# Mutations of a minibinder against a bacterial ArsR-type HTH protein

The starting design, a 63-residue minibinder, lay against a bacterial HTH arsR-type domain-containing protein through its first helix, the edge of its sheet and nearby loops. All structures and binding outcomes here were predicted by computation, and none was measured.

Target sequence: MENEQVQIEEKIDYSSADQERDIETASRSLKAMSHPLRLMILCKLGEGEFSVQDIVDNVGTSQSNISQHLAILRDKGILSARKDANKVFYKVSDFKTLKLIDMMREVFCSKHN

Starting binder sequence: QVKLTKEQQEQFYMLQLMLKFLVEYYKEEKGKSYTVGYREEDGKVILYIKNSNGKIVAEEELD

In silico complex, binder last:
Amino acid sequence: MENEQVQIEEKIDYSSADQERDIETASRSLKAMSHPLRLMILCKLGEGEFSVQDIVDNVGTSQSNISQHLAILRDKGILSARKDANKVFYKVSDFKTLKLIDMMREVFCSKHN
Amino acid sequence: QVKLTKEQQEQFYMLQLMLKFLVEYYKEEKGKSYTVGYREEDGKVILYIKNSNGKIVAEEELD
């Protein structure tokens, strides 16, 4: 009785745990996006891939400040980095993450970005 | 009561809106009811999402 109930609850809890994991993951990503500079970076990137310098030129703060925020976004799994010669390029890491960012871009990325 | 810096106030506003959009997505697409709230704890502000049973399923501390 208890083992069967536990297994049923584990299957329900597994499905609920998957759902809660998805919400937790999305919440963590949204928290990482909840900074003015990080939002500006994400608005610039969109579906594209850009060098650190391209991002700095668009956003308008120091390279060290941009690099710090890019590292935060990379470490959180939102961006991926690729080295090519002496440049580092960033893009949104995967399609699911891009869908989340697109939702946020509709709310926060004005036509000025 | 916690005093937020201007930067933290901006983050709170942005994150609260983002979490409310996430909750509305789940309501519209999954038929699941969640709520967004916050609490103060040890001089910190924490935003959270609760499910219909009152369980916190996600929480994020302001920077």

Binder Met14, Leu15, Leu17, Met18, Phe21 and Leu22 covered a largely hydrophobic surface that included target Leu30, Met33, Leu39, Met103, Met104, Val107 and Phe108. Binder Gln11 and Glu60 hydrogen-bonded to target Ser34 and Ser27, respectively, while binder Lys55 and Asp63 formed salt bridges with target Glu20 and Lys31.

Each mutant was made from, and compared with, the best design up to that point, called the working design. Below, residues belong to the binder unless labelled as the target's.

## p.Met14Glu

Carrying p.Met14Glu, the binder formed a weaker predicted interaction than the starting design. Met14 in helix 1 had packed against target Ser34, His35, Pro36, Leu39 and Phe108, of which glutamate reached only Leu39. A shorter, charged side chain probably suited this mostly nonpolar patch poorly, and methionine was kept.

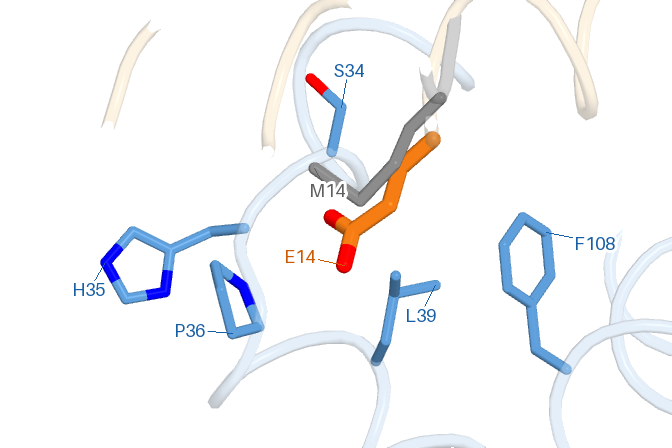
Position 14 with p.Met14Glu near target Ser34, His35, Pro36, Leu39 and Phe108, with the old side chain gray, the new one orange and target residues blue. Here and below, any dashes link polar atoms that lie close in one sampled model; the text follows the consensus of the predictions, so the two can differ.

## p.Leu17Phe/p.Leu19Lys/p.Phe21Met

Once p.Leu17Phe/p.Leu19Lys/p.Phe21Met was made, the predicted interaction was undermined. Along helix 1, Phe17 added target Val107 to its contact with target Phe108, and Met21 retained target Met103 and Val107. Lys19 traded packing against target Ser27 for a hydrogen bond, while Glu60 lost hold of target Arg28. No single mutation could be blamed, and none was adopted.

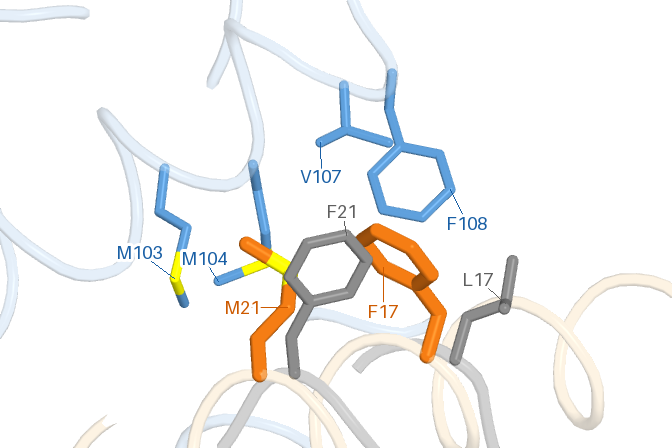
p.Phe21Met and p.Leu17Phe beside target Met103, Met104, Val107 and Phe108.

## p.Glu10Gln/p.Leu22Gly/p.Tyr26Asn

p.Glu10Gln/p.Leu22Gly/p.Tyr26Asn was predicted to destabilize the complex severely and was discarded. The mutant could not be placed reliably on the target. Glu10 had only grazed target Pro36, but Leu22 had packed against target Ala26 and Leu30, and Tyr26 against target Gln19 and Ile23. Glycine removes a side chain and loosens helices, making it a plausible but unproven cause.

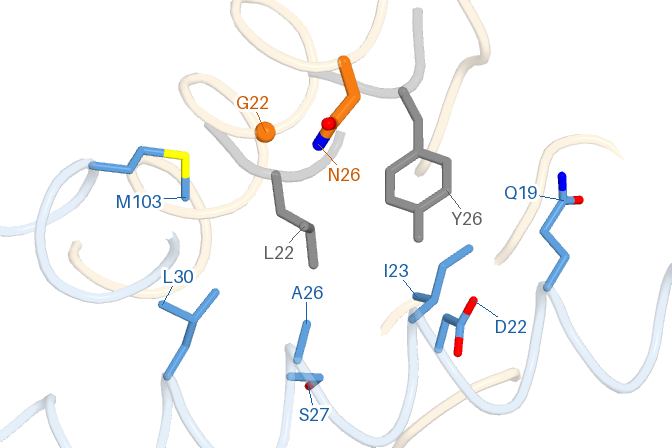
p.Tyr26Asn and p.Leu22Gly, overlaid on the earlier design's pose, near target Gln19, Ile23, Ala26 and Leu30.

## p.Leu19Thr

For the p.Leu19Thr mutant, predicted binding was far weaker than that of the working design. Leu19 had rested against target Ser27, and with threonine no dependable binding arrangement emerged. Being short, polar and β-branched, threonine may have both underfilled the site and strained helix 1. Leucine stayed.

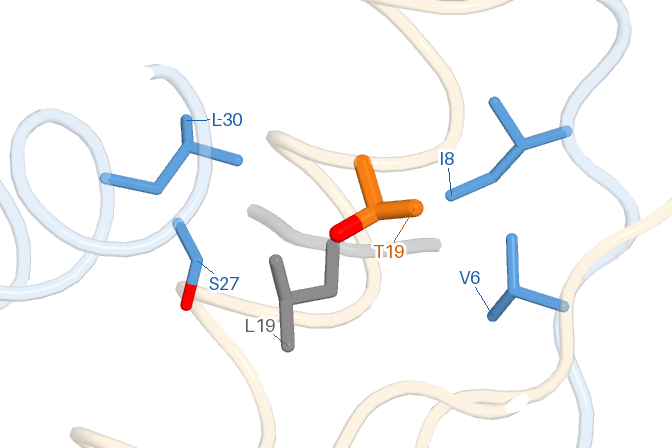
p.Leu19Thr near target Val6, Ile8, Ser27 and Leu30.

## p.Gln9Glu/p.Phe21Met/p.Glu29Lys

The predicted outcome for p.Gln9Glu/p.Phe21Met/p.Glu29Lys was a gain, and this mutant became the working design. Positions 9 and 29 made no persistent target contact before or after. Met21 kept target Met103 and Val107 and also reached target Met104. Flexible methionine may have fitted this patch better than a rigid ring, although the accompanying charge changes could also have contributed.

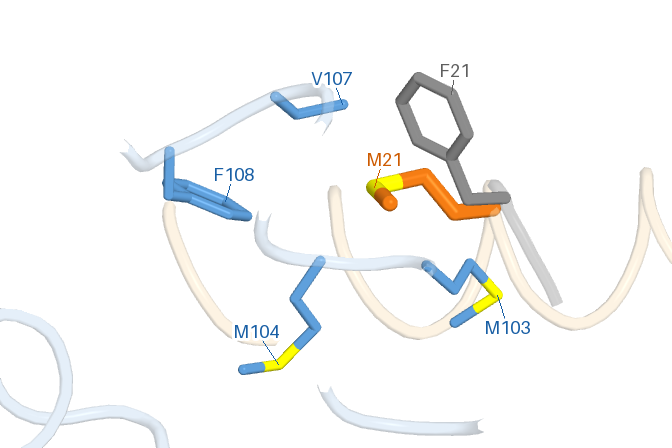
p.Phe21Met beside target Met103, Met104, Val107 and Phe108.

## p.Gln16Ser/p.Leu19Phe

The modelled grip of p.Gln16Ser/p.Leu19Phe was tighter than before, and both mutations were carried forward. Neither residue at position 16 engaged the target steadily. Phe19 extended the packing from target Ser27 to target Leu30, and Ala58 gained contact with target Ile23. Better hydrophobic coverage by the larger ring was a likely explanation, though it was not tested alone.

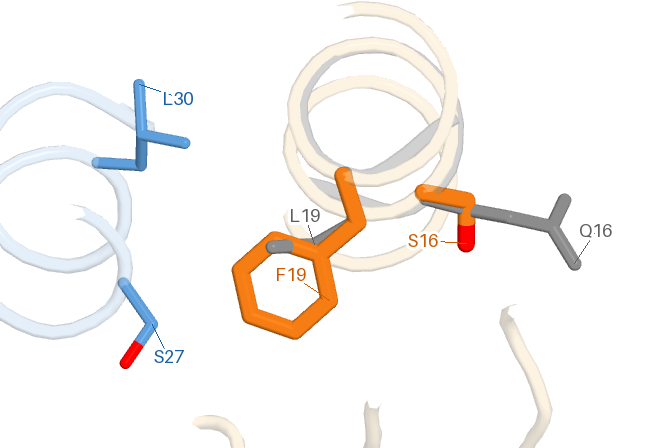
p.Leu19Phe and p.Gln16Ser with target Ser27 and Leu30.

## p.Tyr26Phe/p.Lys50Val

With p.Tyr26Phe/p.Lys50Val, the predicted interaction roughly matched that of the working design, which was retained. Phe26 packed against target Gln19 and Ile23 as tyrosine had, suggesting that the hydroxyl was dispensable here. Position 50 in strand 2 remained uninvolved, while Gln11 gained a hydrogen bond to the backbone of target Ser34.

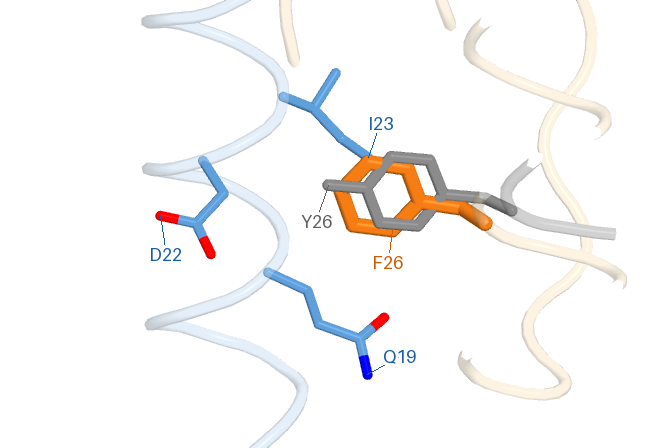
p.Tyr26Phe near target Gln19, Asp22 and Ile23.

## p.Val57Arg

After p.Val57Arg, the predicted interaction was largely preserved, and the working design stood. Arginine in strand 3 kept valine's packing against target Glu20 and added a salt bridge to it. Other contacts shifted: Leu22 gained target Ile23, but Met21 lost target Met104, and Tyr26 and Lys32 lost target Gln19. The new ion pair may have added little because Lys55 already paired with that glutamate.

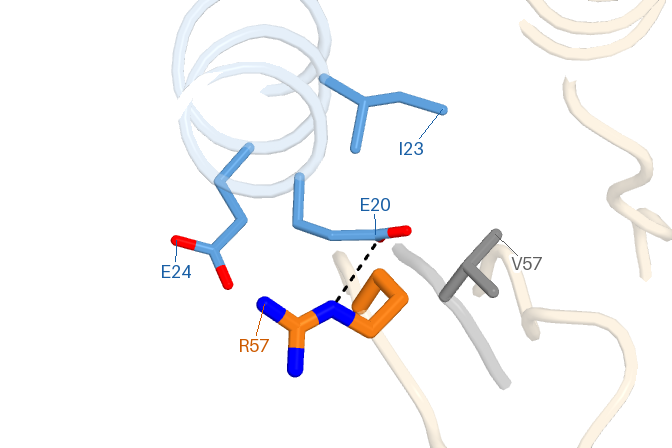
p.Val57Arg beside target Glu20, Ile23 and Glu24.

## p.Leu15Arg/p.Phe19Leu

p.Leu15Arg/p.Phe19Leu greatly destabilized the modelled complex and was not kept. Arg15 still touched target Lys31 and Ser34, but both mutated positions lost target Leu30, and Leu19 only brushed target Ser27. Gln11 also lost its hydrogen bond to target Ser34. Uncovering the target's leucine and placing a positive charge beside its lysine probably outweighed the contacts gained elsewhere.

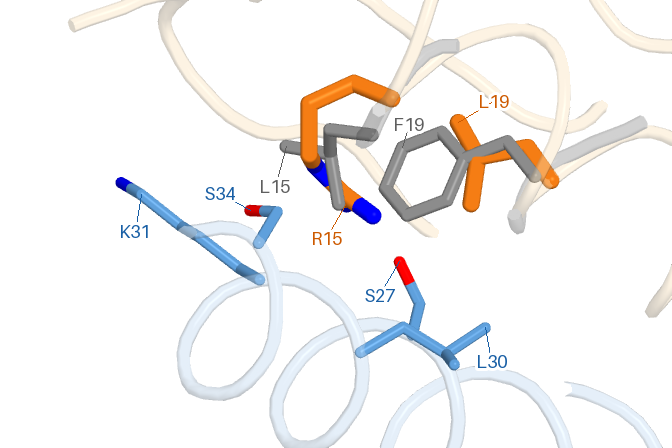
p.Leu15Arg and p.Phe19Leu with target Ser27, Leu30, Lys31 and Ser34.

## p.Gln11Tyr/p.Glu60Gln/p.Leu62Tyr

Predicted binding of p.Gln11Tyr/p.Glu60Gln/p.Leu62Tyr was much weaker, so the working design remained. Tyr11 gave up the hydrogen bond to target Ser34 and scarcely touched the surface. Gln60 retained packing against target Ser27, Arg28 and Lys31 and hydrogen-bonded to the serine, but lacked a negative charge to complement the basic residues. Either change could have been costly, whereas position 62 had no steady contact with either side chain.

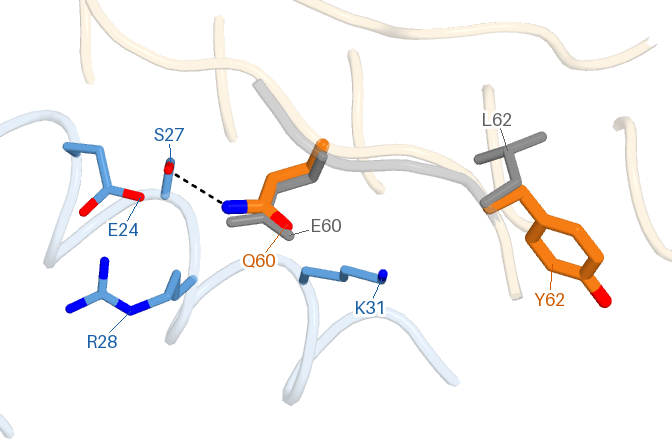
p.Glu60Gln and p.Leu62Tyr near target Glu24, Ser27, Arg28 and Lys31.

## p.Asp63Phe

Against the working design, the computed outcome for p.Asp63Phe was a large loss, and aspartate was retained. The C-terminal salt bridge with target Lys31 disappeared, and phenylalanine found no lasting contact in its place. The Gln11 hydrogen bond to target Ser34 also went, suggesting that the ion pair helped to seat this end of the interface.

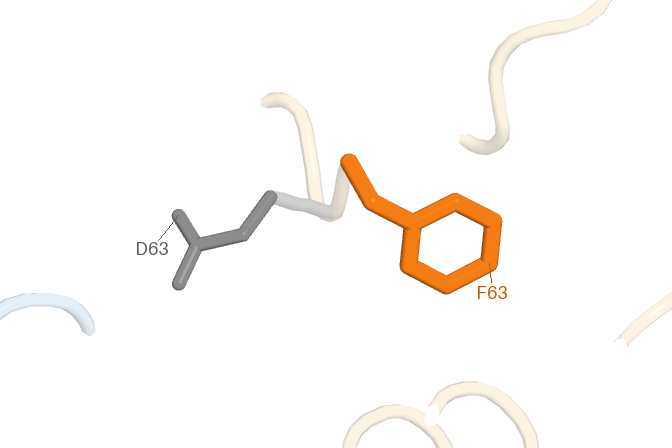
p.Asp63Phe with the old binder overlaid on the new pose and no target residue close enough to be drawn.

## p.Tyr26His

The predicted grip of p.Tyr26His was about as tight as before, and tyrosine stayed. Histidine lost target Gln19 but still packed against target Ile23. Together with the phenylalanine mutant, this suggested that several flat rings could serve at this position.

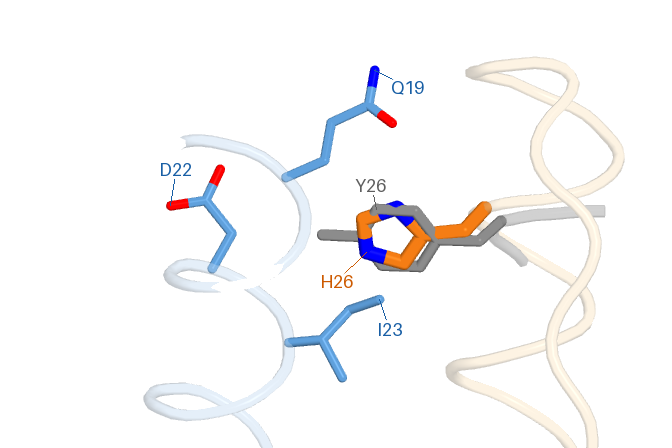
p.Tyr26His near target Gln19, Asp22 and Ile23.

## p.Leu15Ile

Carrying p.Leu15Ile, the binder formed a weaker predicted interaction, and leucine was kept. Isoleucine touched target Lys31 and Ser34 but, like arginine earlier, missed target Leu30. Gln11 and Met18 also lost contacts with target Ser34, as did Lys32 with target Gln19. Since the two isomers are similarly hydrophobic, side-chain shape probably made the difference.

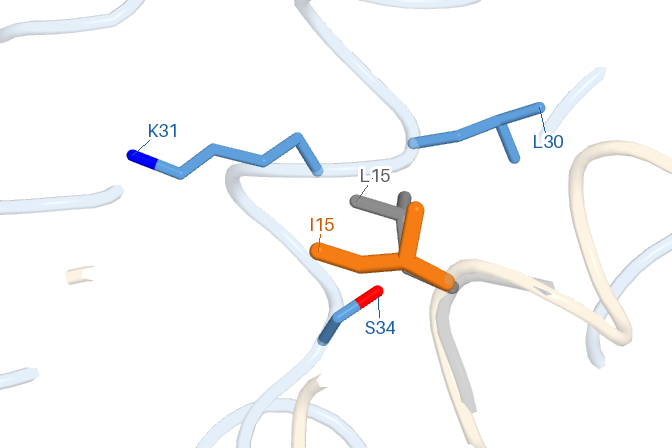
p.Leu15Ile beside target Leu30, Lys31 and Ser34.

## p.Lys30Tyr

Once p.Lys30Tyr was made, the predicted interaction was strengthened, and the mutant became the working design. Lys30, late in helix 1, had only skimmed target Gln19, whereas tyrosine packed against target Tyr14 in a loop. This lone mutation apparently extended the interface by bringing aromatic surfaces together.

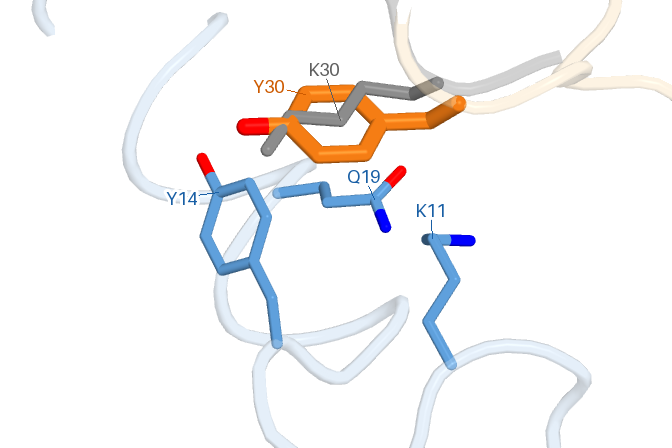
p.Lys30Tyr near target Lys11, Tyr14 and Gln19.

## p.Phe19Leu/p.Lys29Glu/p.Tyr30Pro

p.Phe19Leu/p.Lys29Glu/p.Tyr30Pro was computed to destabilize the complex sharply and was set aside. No reliable placement was obtained. The mutations removed the rings that had met target Leu30 and Tyr14, and proline may have distorted helix 1. Any benefit from reversing the charge of Lys29, which had lain near target Lys99, could not be discerned.

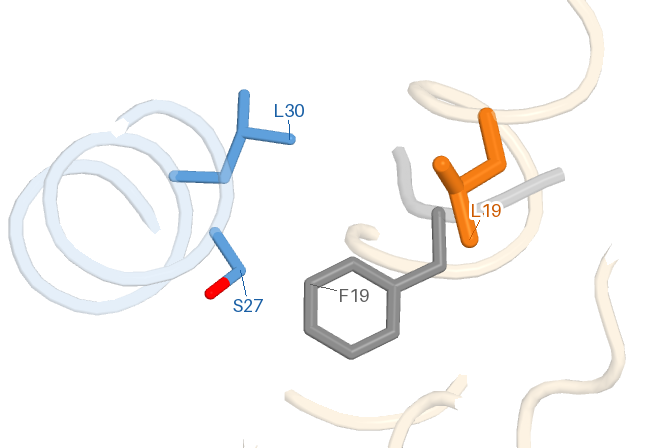
p.Phe19Leu, overlaid on the earlier design's pose, with target Ser27 and Leu30.

## p.Met21Phe/p.Lys55Glu

For p.Met21Phe/p.Lys55Glu, predicted binding was weaker than that of the working design, which was kept. Phe21 held target Val107 but lost target Met103, which Tyr25 now touched. Glu55 abolished the loop's salt bridge with target Glu20 and brought negative charge toward an acidic stretch. Either mutation might have accounted for the decline.

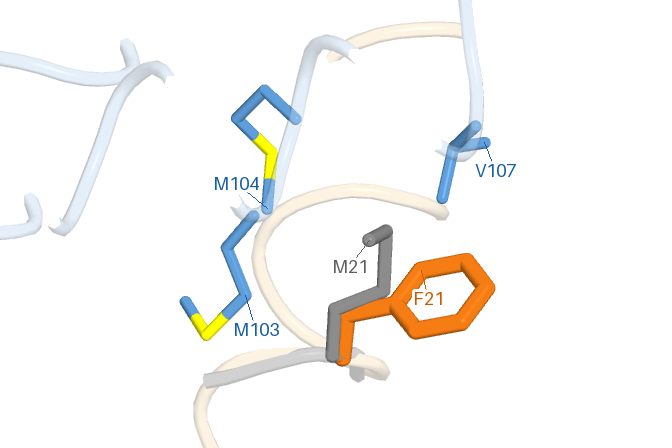
p.Met21Phe beside target Met103, Met104 and Val107.

## p.Gln11Arg/p.Met18Phe/p.Tyr25Glu

The predicted outcome for p.Gln11Arg/p.Met18Phe/p.Tyr25Glu was a heavy loss, and none of these mutations was adopted. Arg11 packed against target Ser34 without glutamine's hydrogen bond, and position 25 lost a marginal contact with target Lys99. Phe18 touched the same residues as methionine, yet Leu15 lost target Ser34 and Glu60 lost its hydrogen bond to the target Arg28 backbone. The bulkier ring may have displaced the binder, but the contacts did not settle the cause.

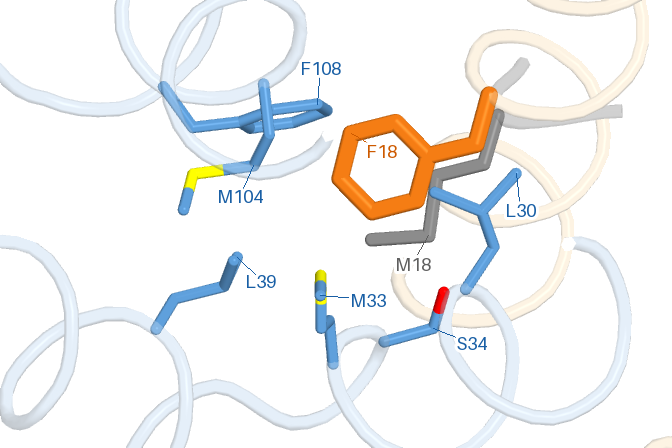
p.Met18Phe among target Leu30, Met33, Ser34, Leu39, Met104 and Phe108.

## p.Leu17Phe/p.Tyr30Lys/p.Asp42Asn

The modelled grip of p.Leu17Phe/p.Tyr30Lys/p.Asp42Asn was looser than before, leaving the working design in place. Phe17 again reached target Val107 as well as Phe108, Gln11 drew closer to target Ser34, and loop position 42 stayed out of contact. Lys30, however, gave up target Tyr14. Because tyrosine alone had helped there, its removal was the likeliest cause.

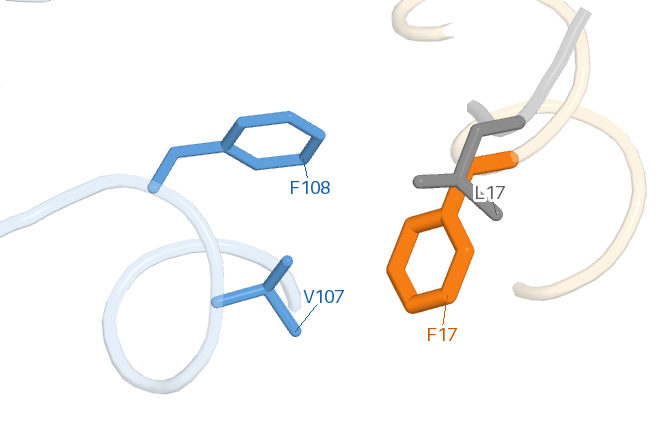
p.Leu17Phe beside target Val107 and Phe108.

## The final design

The best design carried p.Gln9Glu/p.Gln16Ser/p.Leu19Phe/p.Phe21Met/p.Glu29Lys/p.Lys30Tyr. It was predicted to bind far better than the starting design, through a confidently modelled interface.

Final binder sequence: QVKLTKEQEEQFYMLSLMFKMLVEYYKEKYGKSYTVGYREEDGKVILYIKNSNGKIVAEEELD

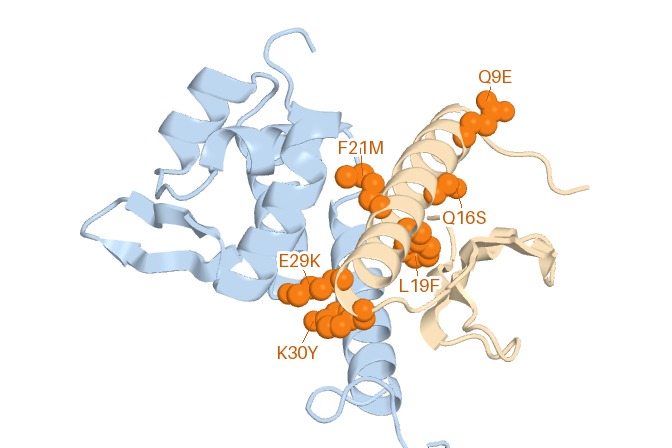
The whole final complex, with the target pale blue, the binder pale orange and side chains that differ from the start shown as orange spheres.

## What the target favored

The predictions favored a closely fitted hydrophobic face on helix 1. Leu15, Met18, Phe19 and Leu22 surrounded target Leu30, Met14 covered target Ser34 to Pro36, and Leu17 and Met21 met target Phe108, Met103 and Val107. Met14 and Leu15 had the most direct support, while Phe19 and Met21 entered only alongside other mutations. Further along, tyrosine was favored at position 30, against target Tyr14, and position 26 tolerated tyrosine, phenylalanine or histidine.

Around this core, the models favored complementary polar groups: Asp63 against target Lys31 most clearly and, on evidence from combined mutants, Gln11 at target Ser34, Glu60 near target Arg28 and Lys31, and Lys55 against target Glu20.

The predictions argued against glutamate at position 14, β-branched residues at 15 or 19 and replacement of the terminal aspartate with phenylalanine. Glycine or proline in helix 1 also appeared risky. Extra contacts were not enough in themselves, as another salt bridge to target Glu20 brought no clear predicted gain.